Researcher: This site on the ATP synthase epsilon chain of Gluconacetobacter diazotrophicus mixes greasy side chains with acidic ones and exposed backbone. How does a nanobody cover the nonpolar parts without stranding polar groups away from water?

The target sequence is: MMPIKVEIVSPEKVLFSRAVDMALIPGLEGDIAAMPDHAPMMLLLRGGVVELHQDGAVTDRFFVAGGFADMTETSCTILADQATALSDLSVEAAQARLAELEASYDKADKMNVPVLDLLMAKMQSARAEIEAAGGPAVQGA

The starting nanobody is: QLQLVESGGGLVQAGGSMRLSCAASRNVNLLLAGWHRQAPGKQRELVAKIVLDTITYADSVKGRFTISRDNTKNTVYLQMNSLKVEDTAVYYCAAFVVSENIMYWGQGTQVTVSS

Modelled complex:
Amino acid sequence: MMPIKVEIVSPEKVLFSRAVDMALIPGLEGDIAAMPDHAPMMLLLRGGVVELHQDGAVTDRFFVAGGFADMTETSCTILADQATALSDLSVEAAQARLAELEASYDKADKMNVPVLDLLMAKMQSARAEIEAAGGPAVQGA
Amino acid sequence: QLQLVESGGGLVQAGGSMRLSCAASRNVNLLLAGWHRQAPGKQRELVAKIVLDTITYADSVKGRFTISRDNTKNTVYLQMNSLKVEDTAVYYCAAFVVSENIMYWGQGTQVTVSS
Repeated sequence: MMPIKVEIVSPEKVLFSRAVDMALIPGLEGDIAAMPDHAPMMLLLRGGVVELHQDGAVTDRFFVAGGFADMTETSCTILADQATALSDLSVEAAQARLAELEASYDKADKMNVPVLDLLMAKMQSARAEIEAAGGPAVQGA
Repeated sequence: QLQLVESGGGLVQAGGSMRLSCAASRNVNLLLAGWHRQAPGKQRELVAKIVLDTITYADSVKGRFTISRDNTKNTVYLQMNSLKVEDTAVYYCAAFVVSENIMYWGQGTQVTVSS
């Protein structure tokens, strides 16, 4: 029974490092399982929850606002600015951040597609964070 | 907006050496950066990458190519030695900027190896 080494790393430091049986990762196009002997791949992440499994049980859940995963047969390295345990998330803080982003989106030049896309990605992440923190599901208007 | 600018490509004799450079247009943390190449009629393939402190090479270039990074110049390099005709391709630099959650690509630089 071979584990996979999962590391979550920011530009400044290692946020998490442990060998686990499997990690469920929030890929941009859908959730992906990182497990031993998985074919190597690289993928962009959306805002969402990284879920770690050991001995048939979920051992950890971390929220990431986005990132990049580099998967090999024996390791999974996630590059992200932050990884926050779900119990440390604040529904109120995430709701305030979503409101600020929505206001910024409303004020943005509608012809500035790159800025709109960036704001939409940040709003997706904020909505996912509210849900991960135990808040109500947030619907886009 | 980040730009990645490749330089150093050109024509070289088989067995020769060449160094490619990829400079970022502003100061960014290059935790993930790499080189890909695309030969005529083929799919783009990974040549070399740096992820944190881990370096990975395609089997076809191991022992001949070396990827490196200069943090003070925001530049990634590819030193190519013992070049073969099959190394002929357009070489692309790529880098992931964590704070923006964006993978950036350069425009490519042609490397041609003649026999």

Modeller: The structures here, and every shift in binding, come from prediction rather than measurement. Numbering runs sequentially along each chain, without an antibody scheme. All three of the binder's CDR loops meet a surface built mostly of strands.

Researcher: What does N29V+L52D do?

Modeller: The modelled interaction gets stronger, and both mutations carry forward. In CDR1, Val29 still touches target Pro11 but lacks asparagine's hydrogen bond to its backbone. In CDR2, Asp52 keeps target Val9, loses Thr77 and Leu79, and sits near the like charge of Glu7. Binder Leu31, however, gains contact with target Val9, Ser10 and Leu79. That may outweigh the losses, though neither mutation can be credited alone.

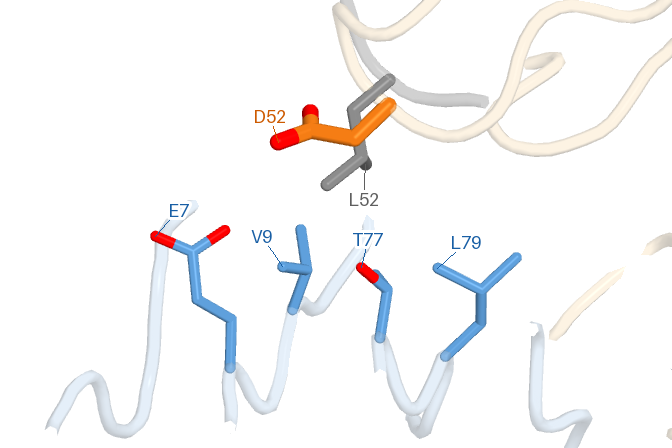
L52D is shown with the old side chain gray, the new one orange, and target Glu7, Val9, Thr77 and Leu79 blue. Dashes in these pictures mark polar contacts in a single prediction; the discussion ignores those that don't recur across predictions.

Researcher: And N101S, in CDR3?

Modeller: It is computed to be favorable and joins the best design so far. Serine keeps asparagine's hydrogen bond to the backbone of target Gly67, while contact with Gly66 drops away in this model. A shorter polar side chain may make that bond more comfortably.

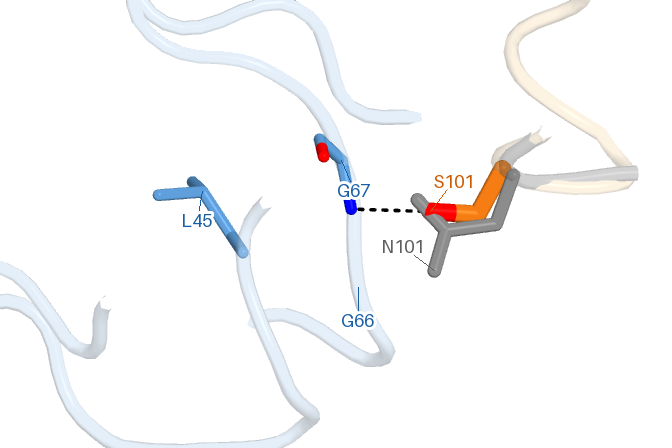
N101S appears beside target Leu45, Gly66 and Gly67.

Researcher: How does M103Q compare with that design?

Modeller: The modelled interaction becomes much weaker. Binder Met103 rests against target Phe68, and the mutant cannot be placed reliably. Glutamine has a similar length, but its amide is probably a poor substitute for a nonpolar thioether against an aromatic ring.

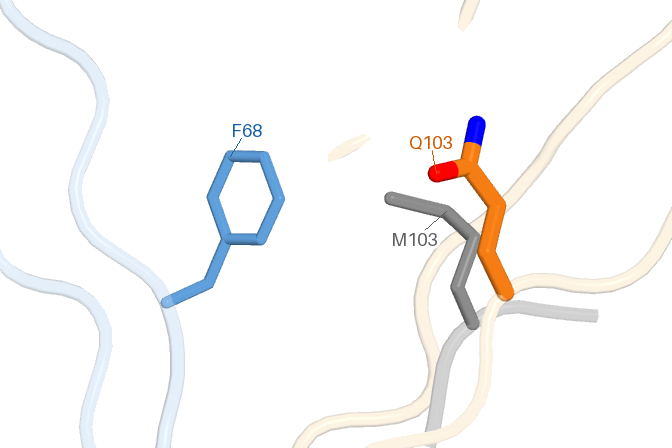
M103Q is drawn with target Phe68.

Researcher: What about S99N, in the same loop?

Modeller: That is computed to be strongly unfavorable. Binder Ser99 only grazes target Asp81, yet with asparagine no dependable binding arrangement emerges. So light a contact doesn't explain a loss this large.

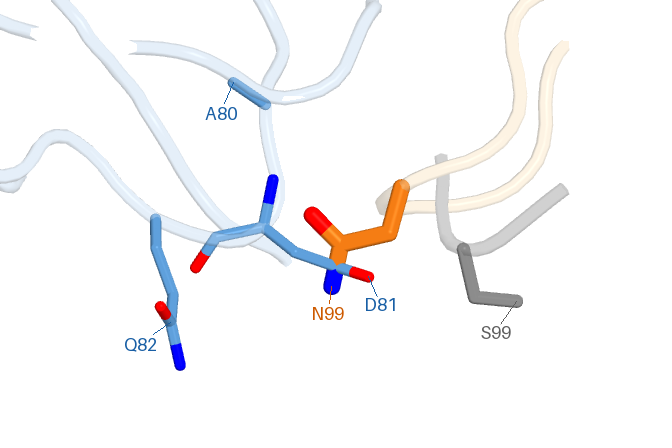
S99N is laid onto the earlier design's pose, near target Ala80, Asp81 and Gln82.

Researcher: Does I102L, a swap between isomers, register?

Modeller: It weakens the modelled interaction, so Ile102 stays in CDR3. Isoleucine brushes Leu118 on a target helix, whereas leucine holds no consistent contact. Moving the branch point may cost that touch or alter the loop's shape.

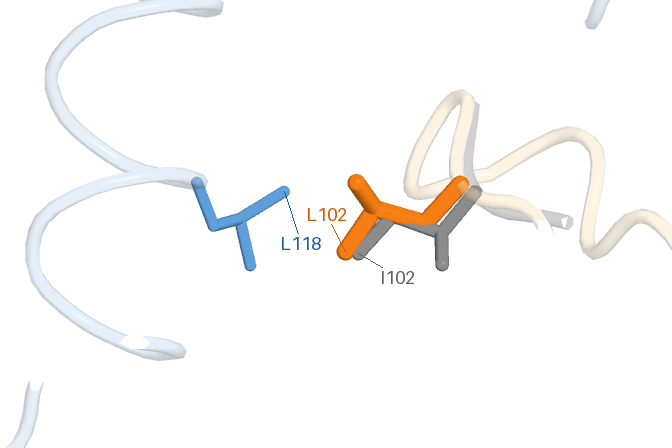
I102L is shown with target Leu118.

Researcher: What happens in CDR2 with V51N?

Modeller: The modelled interaction is far weaker. Binder Val51 lies against target Asp70, Thr77 and Leu79, while the mutant's placement is uncertain. An amide in that space would plausibly shed water without finding good hydrogen bonds in return.

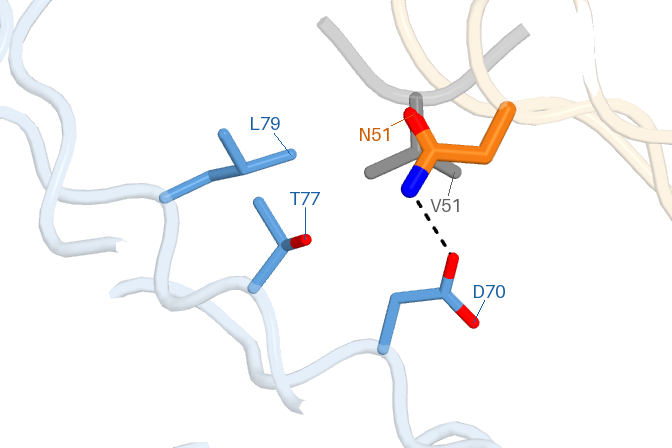
V51N appears with target Asp70, Thr77 and Leu79.

Researcher: And V51H+I102Y?

Modeller: Together they are computed to be highly unfavorable. Rings replace the valine beside target Asp70, Thr77 and Leu79 and the isoleucine skimming Leu118, and no trustworthy complex results. Crowding is possible, but the blame cannot be divided between the mutations.

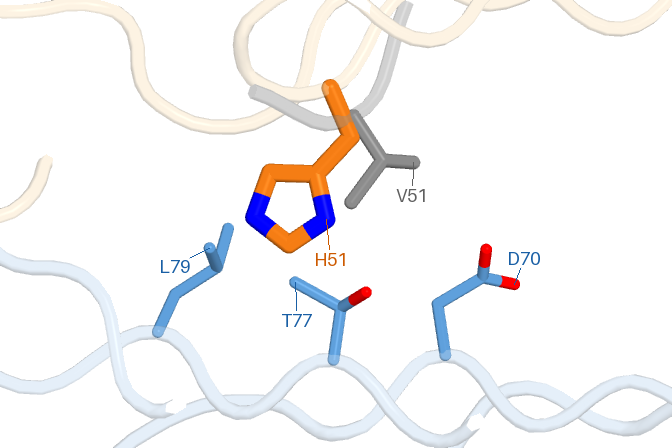
V51H is overlaid on the earlier design's pose beside target Asp70, Thr77 and Leu79.

Researcher: How does F96M fare?

Modeller: It makes the modelled interaction much weaker. Phe96, in CDR3, reaches target Leu44, Gly67, Phe68 and Leu79, and the methionine mutant finds no clear seat. Both side chains are hydrophobic, so the ring's broad, rigid shape probably matters.

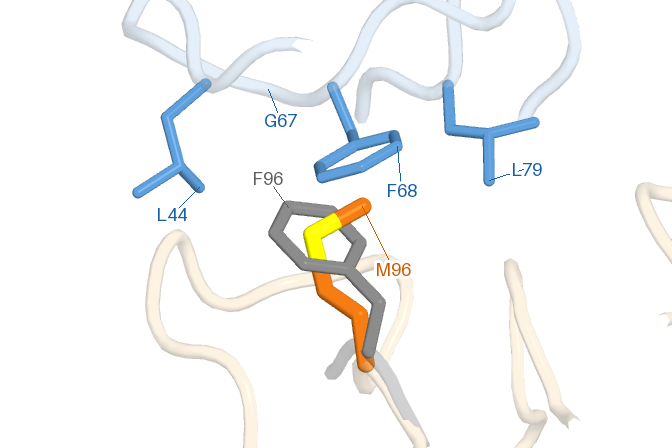
F96M is superimposed on the earlier design's pose, with target Leu44, Gly67, Phe68 and Leu79.

Researcher: What does S101A do?

Modeller: It is computed to be very unfavorable. Binder Ser101 hydrogen-bonds to the backbone of target Gly67, whereas alanine loses that bond and merely brushes Leu44. Only a hydroxyl is removed, which suggests that serine's value depends on this bond as well as on small size.

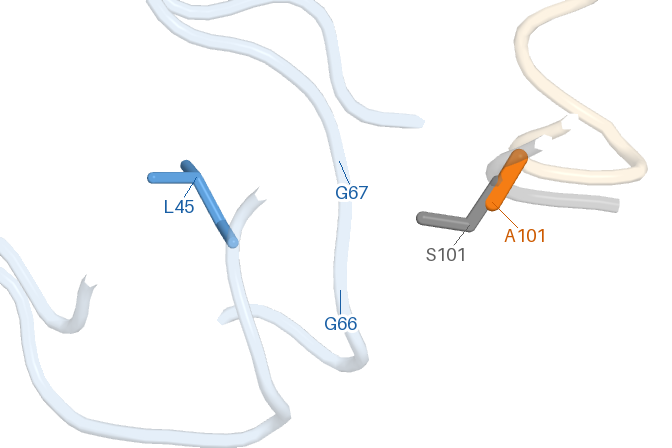
S101A is drawn beside target Leu45, Gly66 and Gly67.

Researcher: And V98L, also in CDR3?

Modeller: The modelled interaction gets weaker. Leucine touches target Pro11, Leu79, Ala80 and Asp81 just as valine does, but binder Ser101 loses its bond to target Gly67. The added bulk may nudge the loop, so a mutation can keep its own contacts while costing a neighbor's.

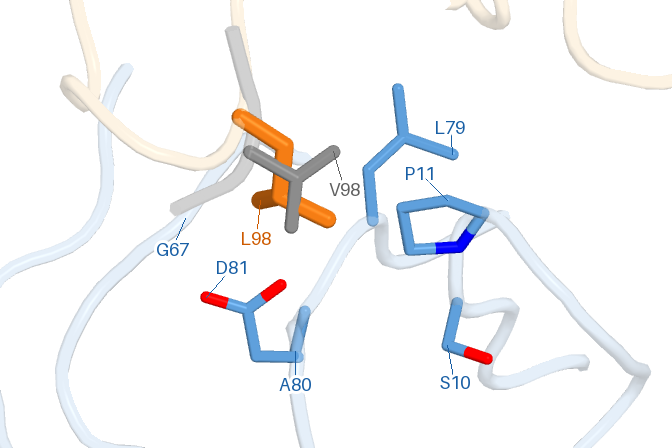
V98L is shown among target Ser10, Pro11, Gly67, Leu79, Ala80 and Asp81.

Researcher: What about V98R?

Modeller: That one is computed to be severely unfavorable. Valine's fit against target Pro11 and Leu79 through Asp81 gives way to an unresolved arrangement. Arginine could in principle pair with the aspartate, but it is probably too large for this spot.

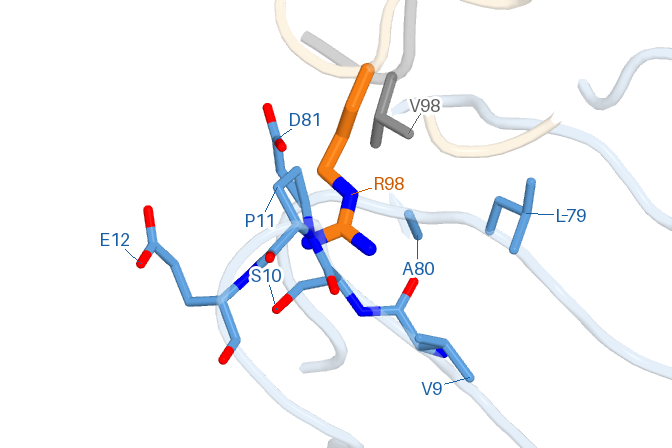
V98R is laid onto the earlier design's pose, near target Pro11, Glu12, Leu79, Ala80 and Asp81.

Researcher: How does L32F turn out in CDR1?

Modeller: It strengthens the modelled interaction and gives the best design so far. Leucine contacts target Met42, Phe68 and Leu79, while phenylalanine keeps Met42 and Phe68 only. Its ring may fit their sulfur and aromatic surfaces well enough to repay the lost contact.

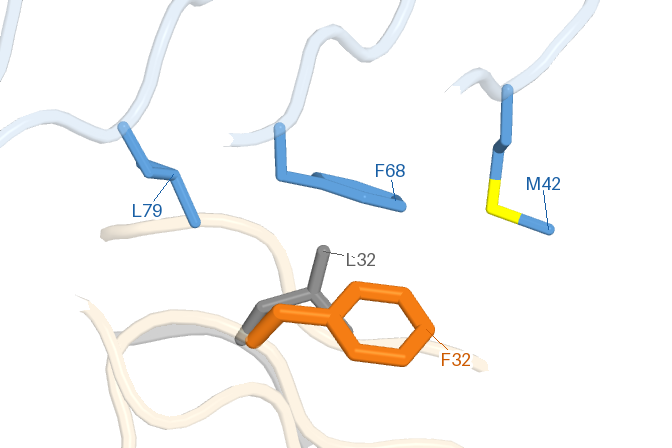
L32F appears with target Met42, Phe68 and Leu79.

Researcher: With Phe32 in place, what does K49I do?

Modeller: The modelled interaction weakens sharply. Lys49, in CDR2, lies along target Met42 and forms a salt bridge with Asp70, and the mutant has no reliable orientation. Isoleucine offers nonpolar surface but neither lysine's reach nor its charge, likely leaving that aspartate unpartnered.

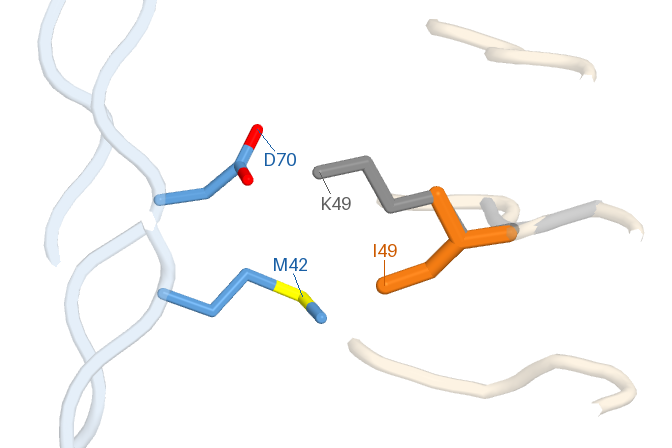
K49I is overlaid on the earlier design's pose, with target Met42 and Asp70.

Researcher: And E100D+S101R in CDR3?

Modeller: The pair is computed to be strongly unfavorable. Binder Asp100 grazes target Leu118 much as glutamate does. Arg101 trades serine's contact with target Gly66 and bond to Gly67 for contact and a backbone hydrogen bond at Ala65. Losing the Gly67 bond fits the alanine result, although this mutant doesn't isolate the cause.

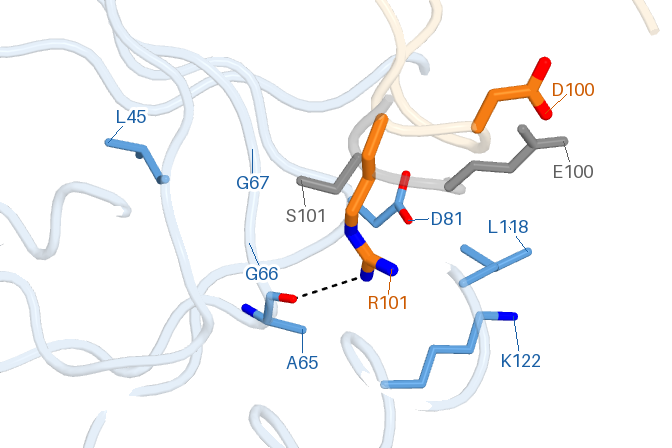
E100D+S101R is shown with target residues including Ala65, Gly66, Gly67 and Leu118.

Researcher: What comes of V51L?

Modeller: A weaker modelled interaction, so Val51 remains. Leucine keeps valine's contacts with target Asp70 and Thr77 and adds Leu79, and binder Asp52 is no longer close to target Glu7. Those changes sound helpful, so the contacts don't account for the outcome.

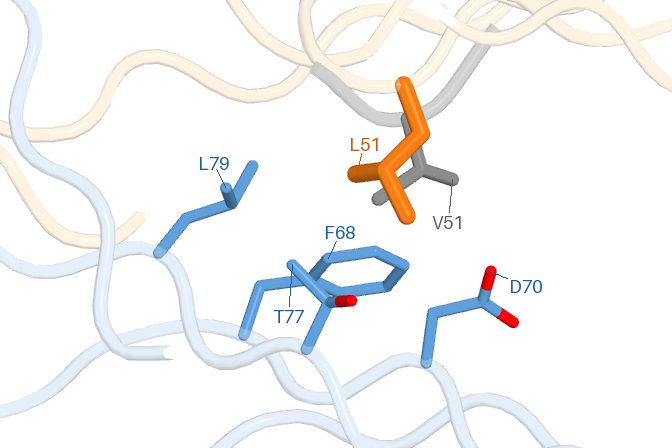
V51L is drawn beside target Phe68, Asp70, Thr77 and Leu79.

Researcher: How about D52V+V98T?

Modeller: It is computed to be favorable, and both mutations are kept. Binder Val52 retains contact with target Val9 while removing a negative charge near Glu7. Binder Thr98, about valine's size, still meets target Pro11, Leu79 and Ala80 and now hydrogen-bonds to Asp81. Either change, or both, could supply the gain.

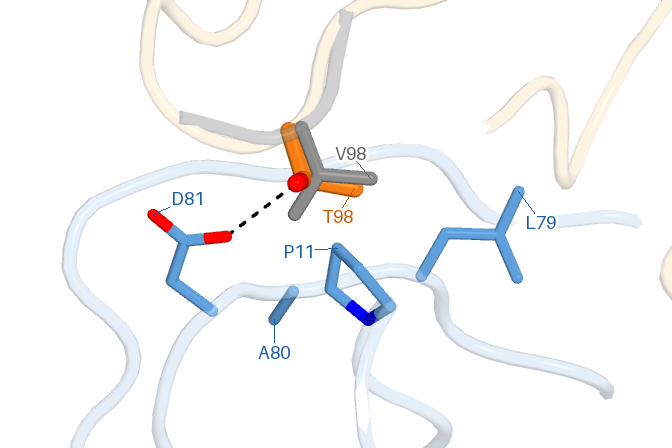
V98T appears with target Pro11, Leu79, Ala80 and Asp81.

Researcher: Which design is best overall?

Modeller: The one carrying N29V+L32F+L52V+V98T+N101S relative to the start. Its modelled interaction is far stronger than the starting nanobody's, and its interface is predicted with confidence.

Its sequence is: QLQLVESGGGLVQAGGSMRLSCAASRNVVLLFAGWHRQAPGKQRELVAKIVVDTITYADSVKGRFTISRDNTKNTVYLQMNSLKVEDTAVYYCAAFVTSESIMYWGQGTQVTVSS

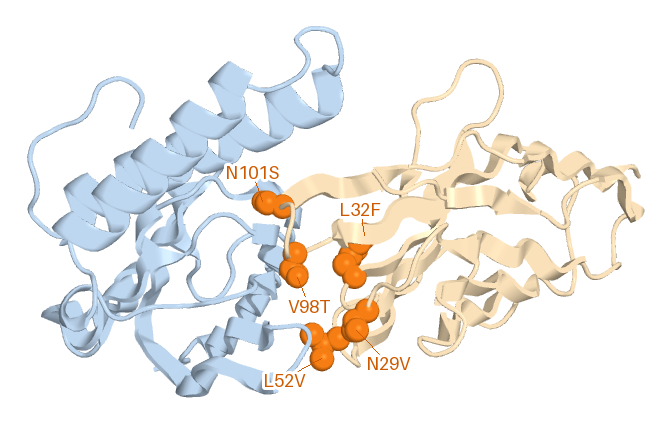
The whole final complex shows the target in pale blue, the binder in pale orange, and side chains that differ from the start as orange spheres.

Researcher: What does this target want from a binder, then?

Modeller: The predictions favor nonpolar cover over target Met42, Leu44, Phe68 and Leu79, supplied by aromatic rings at binder positions 32 and 96 and methionine at 103. Binder Val29, Leu31 and Val52 extend that cover across target Val9 to Pro11. They also favor well-placed polar partners: binder Lys49 for target Asp70, Ser101 for the target's Gly67 backbone, and perhaps Thr98 for its Asp81. The choices of Val29, Val52 and Thr98 rest only on paired mutations.

Binder positions 51 and 98 do best with compact, beta-branched side chains, while Ser99 and Ile102 are worth keeping despite their light contacts. The predictions argue against extra bulk at 51 or 98, amides at 51, 99 or 103, and giving up the ring at 96, the lysine at 49 or the hydrogen bond from 101 to target Gly67.